# A nanobody against a Pelagicoccus DUF5069 protein

The starting design was a 115-residue nanobody, modelled against helices and an adjoining loop of a DUF5069 domain-containing protein from Pelagicoccus. All structures and effects described here came from computation, not from experiment.

Target sequence: MNIRLPSEKLFGIYHLGRFIDKAHLKNQGKLSEEYLASFCSPKGLDGLFIDFFKLDQEEFLEAVANSSDTARDQEIVSWVLSKVSEEQIEEWNEFAFNLGRPGTPSRERFEQVLPVKYPNLPPDFPGTVFEAIEADEKN

Starting nanobody: QVQLVESGGGLVQAGGSLRLSCAASGFTFPIKKMAWYRQAPGKEREWVAAIRTRDGDTKYADSVKGRFTISRDNAKNTVYLQMNSLKPEDTAVYYCYVFALDRYWGQGTQVTVSA

Modelled complex:
């Protein structure tokens, strides 16, 4: 299963490419049980993306489902840009890049999630959510 | 410890004015934006006004343009919302918001505008 990392930007937007990949695989019935269980969880990156930009989750999923195989990224980027500003994207990128970083509000919840979601990482893993996903998926 | 302390809410008659304040303290990361949101009963929290700290640029929701003014004390991490020509539909809990690597919310202050 080939999905982009959340740290890979699509048209300057963190996580969007990964979110598209997961939504597309889900629509084809090819998203693994592991990823399906957390798909669009309100406290994960998918749900935070939707909440941060005040997007409609079902509208996003439907946009991906209706997208062409040859221009999916371009079509979904256009959809997002019709609803969000460059300033919102800059703030999302800073927020997402720092999610789970020590000293931020998200760290407390992330520490609770670490041993459950990332059991192969150290229980005192010092990195962010982006870094945890990258480390976990190297296996 | 990070703290956001709101004040200035209350009961006021339609056409009246209120001034909200939010004092931000304990931040170890630079504050990039301060804002006000509000939530009326049974509705989702909605954005009202924002000020960018680096240059003081302000933005407003259409529903409050011309009636509300957001401002910031240059020497302090304190943001204000001057609310004039208040209407019953402005009745809500008003929340202070700060962006500094992450999103920070105050506890809220009640504003009630009677007919």
């Amino acid at each position: 299963m080939n999905i982009r990392l959340p740290s890979e930007k699509l048209f300057g937007i963190y996580h969007l490419g990964r979110f598209i990949d997961k939504a597309h695989l889900k629509n084809q019935g090819k998203l693994s049980e592991e990823y399906l269980a957390s798909f669009c969880s309100p406290k994960g990156l998918d749900g935070l993306f939707i909440d941060f930009f005040k997007l409609d989750q079902e509208e996003f999923l439907e946009a991906v489902a209706n997208s062409s195989d040859t221009a999916r990224d371009q079509e979904i980027v256009s959809w997002v840009l019709s609803k969000v500003s460059e300033e919102q994207i800059e703030e999302w990128n800073e927020f997402a890049f720092n999610l789970g970083r020590p000293g931020t509000p998200s760290r407390e919840r992330f520490e609770q999630v670490l041993p459950v979601k990332y059991p192969n990482l150290p229980p005192d893993f010092p990195g962010t959510v982006f870094e945890a996903i990258e480390a976990d998926e190297k296996n | 410890q990070v703290q956001l302390v709101e004040s200035g809410g209350g009961l006021v008659q339609a056409g009246g004015s209120l001034r909200l304040s939010c004092a931000a303290s304990g931040f170890t990361f630079p504050i990039k934006k301060m804002a006000w949101y509000r939530q009326a009963p049974g509705k989702e929290r909605e954005w009202v006004a924002a000020i960018r700290t680096r240059d003081g640029d302000t933005k407003y929701a259409d529903s409050v343009k011309g009636r509300f003014t957001i401002s910031r004390d240059n020497a302090k991490n304190t943001v204000y919302l001057q609310m004039n020509s208040l209407k019953p539909e402005d009745t809500a809990v008003y929340y202070c918001y700060v962006f500094a690597l992450d999103r920070y919310w105050g506890q809220g202050t009640q504003v009630t505008v009677s007919a």

Numbering runs sequentially along each chain and follows no antibody scheme. The binder's K32 and K33 in CDR1 and K59 in CDR2 formed salt bridges with the target's E94, E91 and E87, respectively. CDR3 lay across the target's F52, F95 and N98 and reached the loop around its P105. Each candidate carried one swap in the binder and was compared with the parent, the best design up to that point.

## The CDR3 edge and the CDR1 lysines

Y104D replaced a tyrosine that rested on the target's P105. The predicted consequence for complex formation was a large loss. The candidate could not be placed reliably, perhaps because a short, charged aspartate cannot cover a proline as an aromatic ring does.

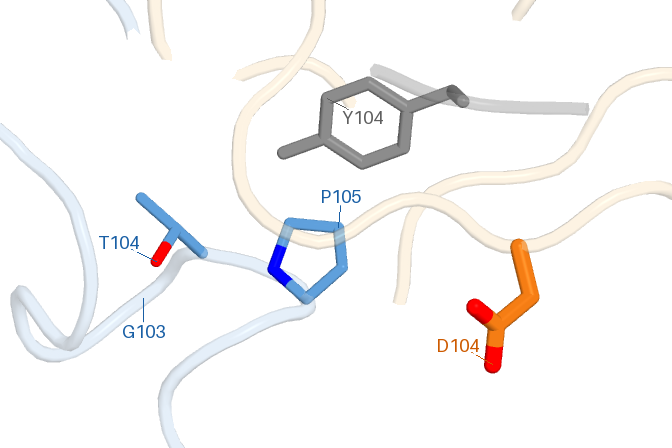
Y104D laid onto the parent's pose near the target's G103, T104 and P105, with the old side chain gray, the new one orange and target residues blue. These views use one predicted model apiece and draw its polar contacts as dashes; only those that persist from model to model count as bonds in the text.

K33F changed the lysine paired with the target's E91. The variant's predicted affinity decreased sharply, and its position became uncertain. Phenylalanine probably left the glutamate without a needed countercharge.

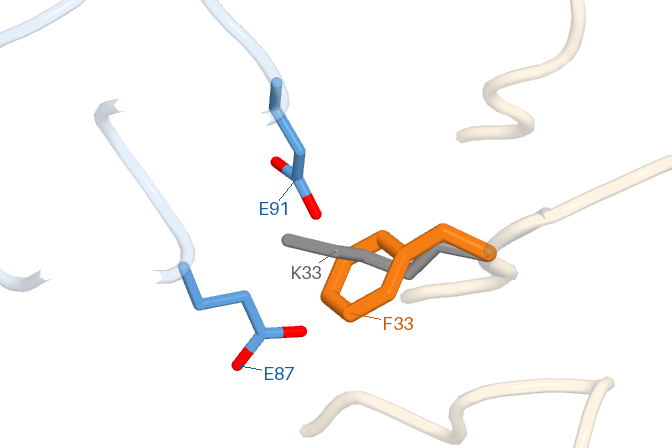
K33F superimposed on the parent's pose, with the target's E87 and E91.

K32Y altered the neighboring lysine, which lay against the target's E94 and formed a salt bridge with it. The swap rendered the binder far less potent in the model, with no dependable binding mode. Tyrosine can donate a hydrogen bond, but that apparently did not replace a positive charge.

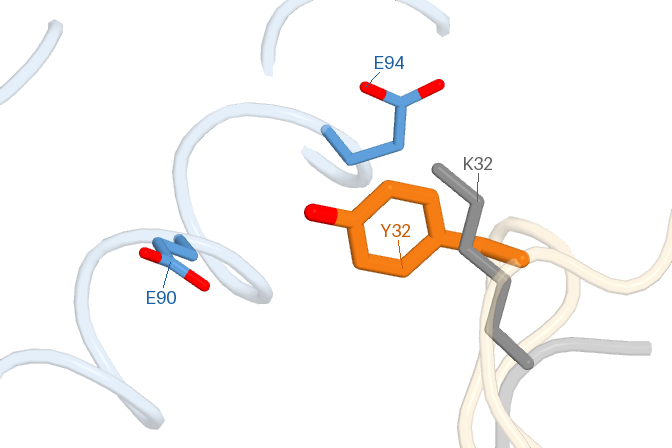
K32Y beside the target's E90 and E94.

## CDR3 across the helices and loop

F99K put lysine in place of a ring that contacted the target's E91, E94 and F95. The computed result was a large loss in complex formation, and no clear arrangement emerged. Despite the nearby acids, this spot seemed to need a flat, nonpolar surface more than another charge.

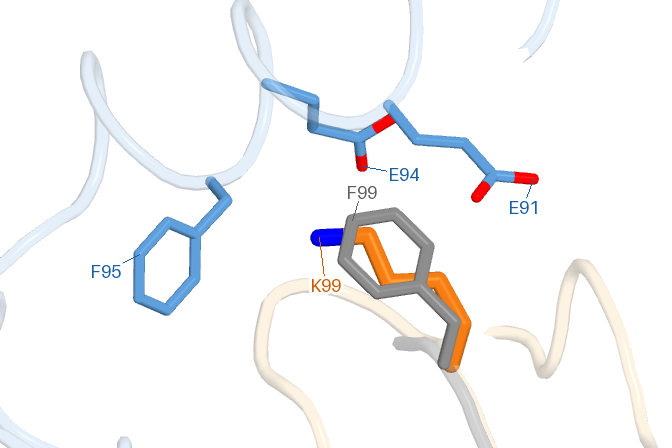
F99K laid onto the parent's pose, with the target's E91, E94 and F95.

R103A shortened an arginine that paired with the target's D51 and leaned on its F52. Predicted affinity fell steeply, and the docking was unreliable. Alanine presumably lacked both the charge and the reach for those contacts.

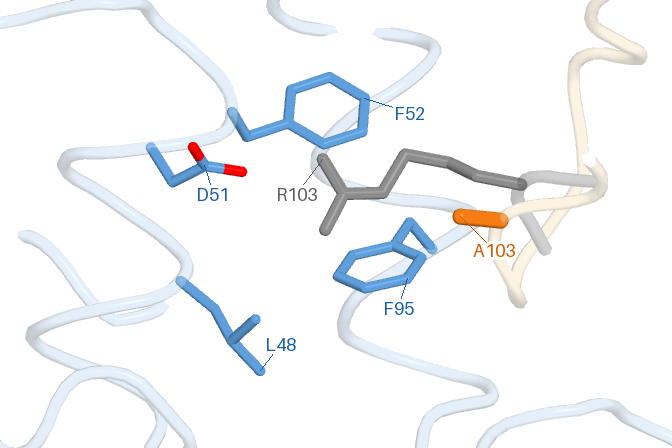
R103A overlaid on the parent's pose near the target's D51, F52 and F95.

D102S replaced an aspartate that touched the target's F95 and P105 and hydrogen-bonded to both the side chain and backbone of its S106. This was predicted to make the binder much less potent. The complex was poorly defined, suggesting that a small hydroxyl could not stand in for the carboxylate.

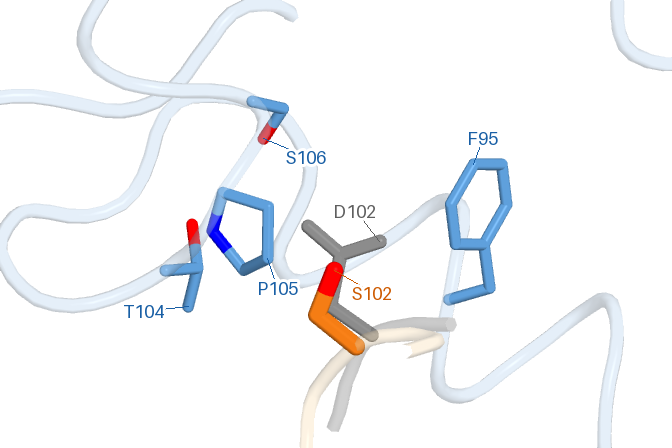
D102S in the parent's pose, with the target's F95, P105 and S106.

L101R changed a leucine lying against the target's E94 and N98. The modelled effect on complex formation was a large loss, with no trustworthy placement. Arginine might have paired with E94, but a flexible, charged chain was probably a poor substitute for nonpolar packing here.

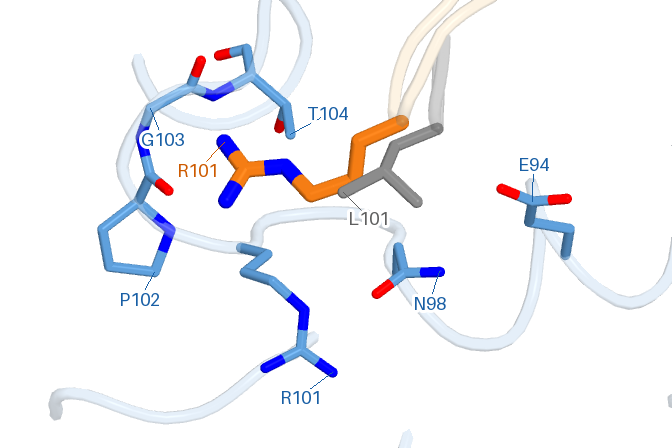
L101R laid onto the parent's pose near the target's E94, N98 and T104.

Y104F removed only the hydroxyl from the tyrosine on the target's P105. Predicted affinity decreased, though less severely than with aspartate, and the pose was again uncertain. The ring may have preserved some packing, but the known contacts did not explain why the hydroxyl mattered.

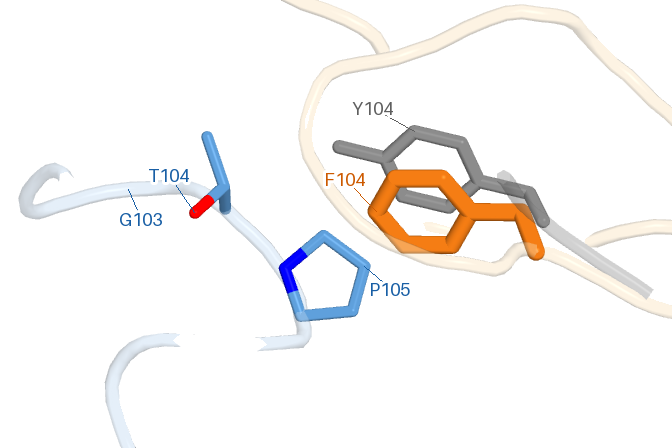
Y104F overlaid on the parent's pose, with the target's G103, T104 and P105.

F99M offered a flexible, nonpolar chain where phenylalanine met the target's E91, E94 and F95. It rendered the binder far less potent in the prediction, and the model settled on no convincing complex. Hydrophobicity alone seemed insufficient without the ring's shape.

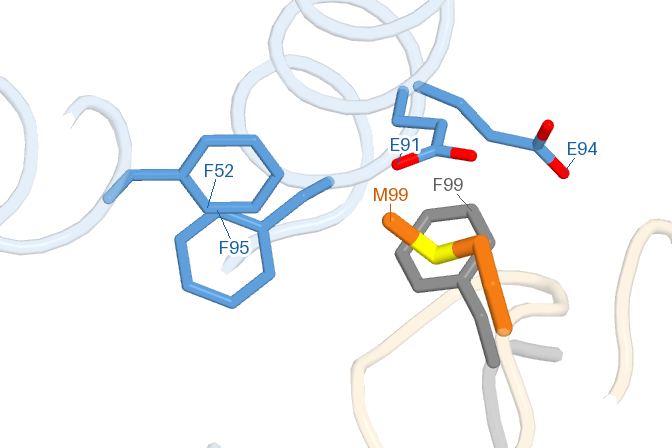
F99M among the target's F52, E91, E94 and F95.

## CDR1 at the target loop

F29W enlarged a ring that touched the target's G103. The predicted consequence for complex formation was a gain. Tryptophan rested on the target's P105 instead, where its broader face likely found more to cover than at a glycine. This candidate became the parent.

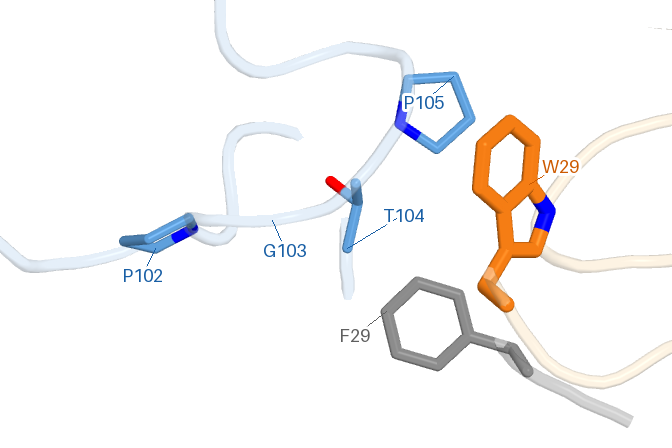
F29W beside the target's loop from P102 to P105.

## Around the target's E91 and E94

Y97R replaced a tyrosine that, in the new parent, donated a hydrogen bond to the target's E91. The variant's computed affinity dropped sharply, and it had no reliable orientation. A salt bridge was chemically plausible, but the rigid tyrosine may have presented its donor more precisely.

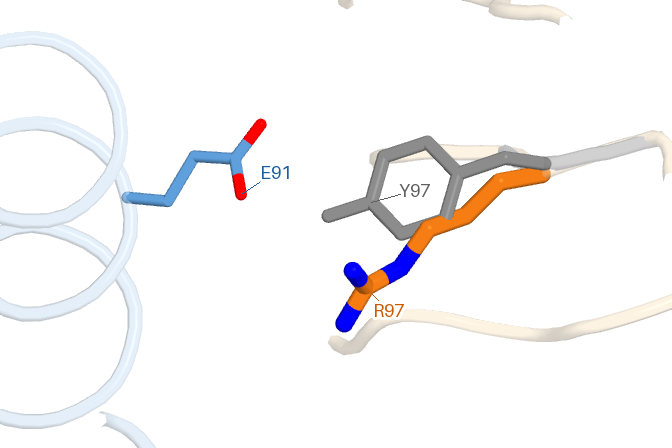
Y97R laid onto the parent's pose beside the target's E91.

K32F exchanged the lysine paired with the target's E94 for a nonpolar ring. The binder was predicted to be much less potent, and its placement was doubtful. As with tyrosine, the missing positive charge was the likely cause.

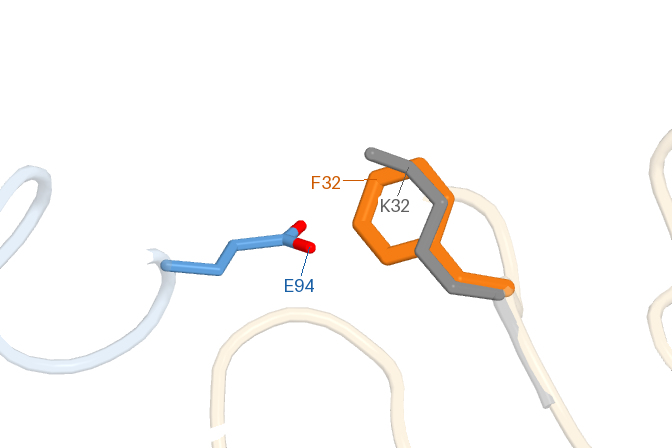
K32F superimposed on the parent's pose, with the target's E94.

F99S removed the ring, which in this parent lay against the target's E91 and E94. Modelled complex formation suffered a large loss, with no well-defined arrangement. Serine was probably too small to fill the space.

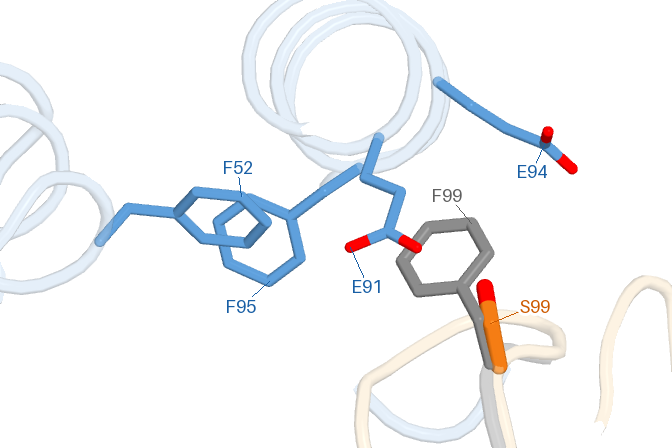
F99S in the parent's pose near the target's F52, E91, E94 and F95.

F99M was then tried on the parent carrying W29, replacing the same contacts with the target's E91 and E94. Predicted affinity decreased steeply here too, and the docking stayed uncertain. With lysine, serine and methionine all faring badly, the aromatic ring looked like the important feature.

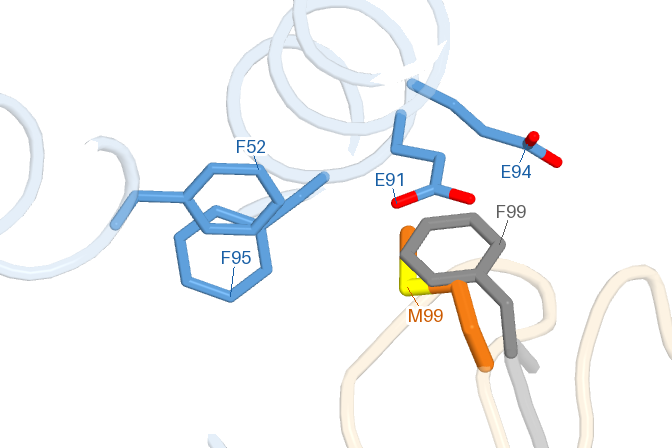
F99M on the W29 parent, with the target's F52, E91, E94 and F95.

## The patch at the target's D51 and F52

R103M replaced the arginine that paired with the target's D51 and touched its F52, but also sat close to the like charge of its K54. The swap made the binder far less potent in the model, leaving no credible pose. Any relief from repulsion was apparently outweighed by losing the charged head group.

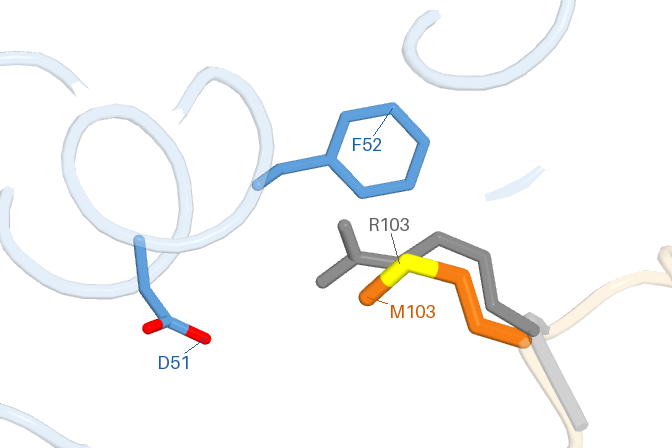
R103M beside the target's D51 and F52.

R103Q put a polar, neutral side chain in place of that arginine on the target's D51 and F52. The predicted consequence was a large loss in complex formation, again without a dependable placement. Together with alanine and methionine, this suggested that the position needed arginine's combination of length and charge.

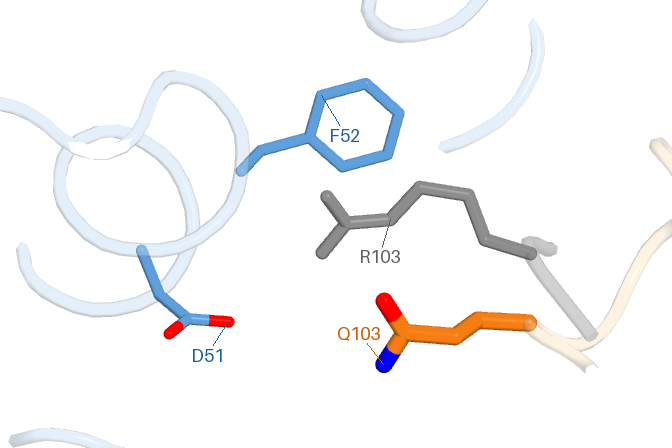
R103Q laid onto the parent's pose, with the target's D51 and F52.

## CDR3 near the target's P105

L101Y introduced a ring where leucine contacted the target's E94, N98 and T104. The variant's predicted affinity increased. Tyrosine lay against the target's N98, T104 and P105, and elsewhere the binder's K33 gained a salt bridge to the target's E87. A flat, uncharged side chain probably spanned helix and loop better than leucine or arginine, though the added bridge may also have helped. The candidate, carrying F29W/L101Y, became the parent.

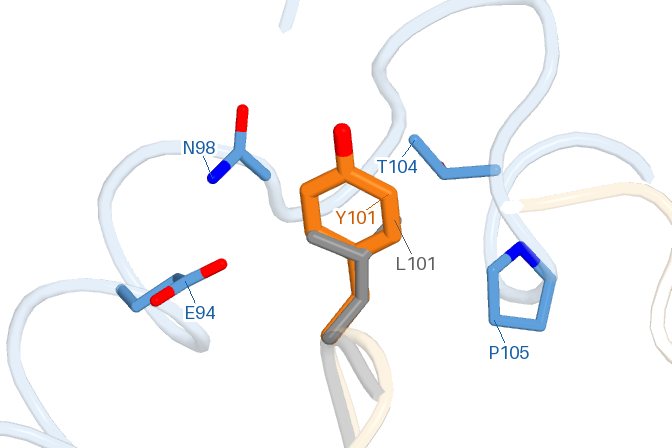
L101Y among the target's E94, N98, T104 and P105.

D102E lengthened an aspartate whose only contact in this parent was with the target's F95. It rendered the binder more potent in the prediction. Glutamate kept that contact, touched the target's P105 and formed a salt bridge with its R109. Unlike serine, it retained the charge, and the extra methylene likely brought that charge within reach of a partner. The swap was kept.

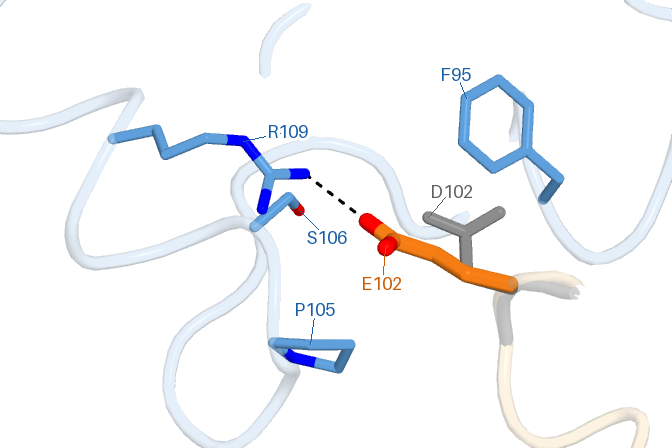
D102E with the target's F95, P105, S106 and R109.

## What the target wants from a binder

The best design carried F29W/L101Y/D102E. It was predicted to bind far better than the starting nanobody, with a confidently modelled interface.

Final nanobody: QVQLVESGGGLVQAGGSLRLSCAASGFTWPIKKMAWYRQAPGKEREWVAAIRTRDGDTKYADSVKGRFTISRDNAKNTVYLQMNSLKPEDTAVYYCYVFAYERYWGQGTQVTVSA

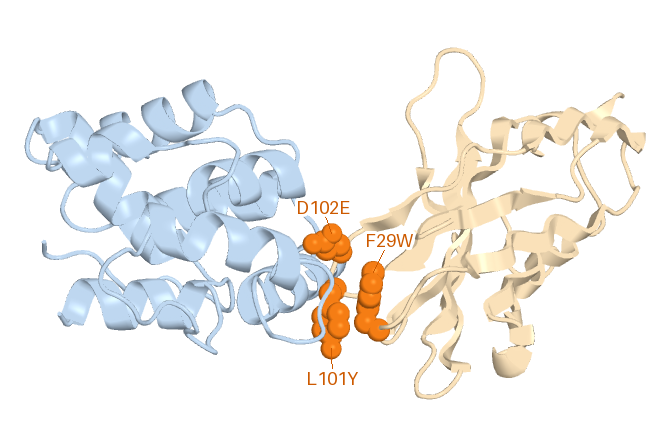
The whole final complex, with the target pale blue, the binder pale orange and the side chains that differ from the start as orange spheres.

Along the target's acidic helix, the predictions favored lysines at binder positions 32, facing E94, and 33, facing E87 and E91. They also favored tyrosine at 97 to hydrogen-bond with the target's E91, and phenylalanine at 99 to lie against its E91 and E94. Binder position 103 was best left as arginine. In the final model it contacted the target's F52, hydrogen-bonded to that residue's backbone and paired with the target's E91 rather than D51.

All three predicted gains came from larger side chains that reached the target's P105: tryptophan at binder position 29, tyrosine at 101 and glutamate at 102, the last also pairing with the target's R109. Tyrosine was preferred at binder position 104, although it made no evident contact in the final model.

The predictions argued against replacing the binder's CDR1 lysines with aromatics, neutralizing its R103, giving up the ring at 99 or shrinking 102 to serine. They also disfavored adding positive charge at 97, 99 or 101, even with target glutamates close by.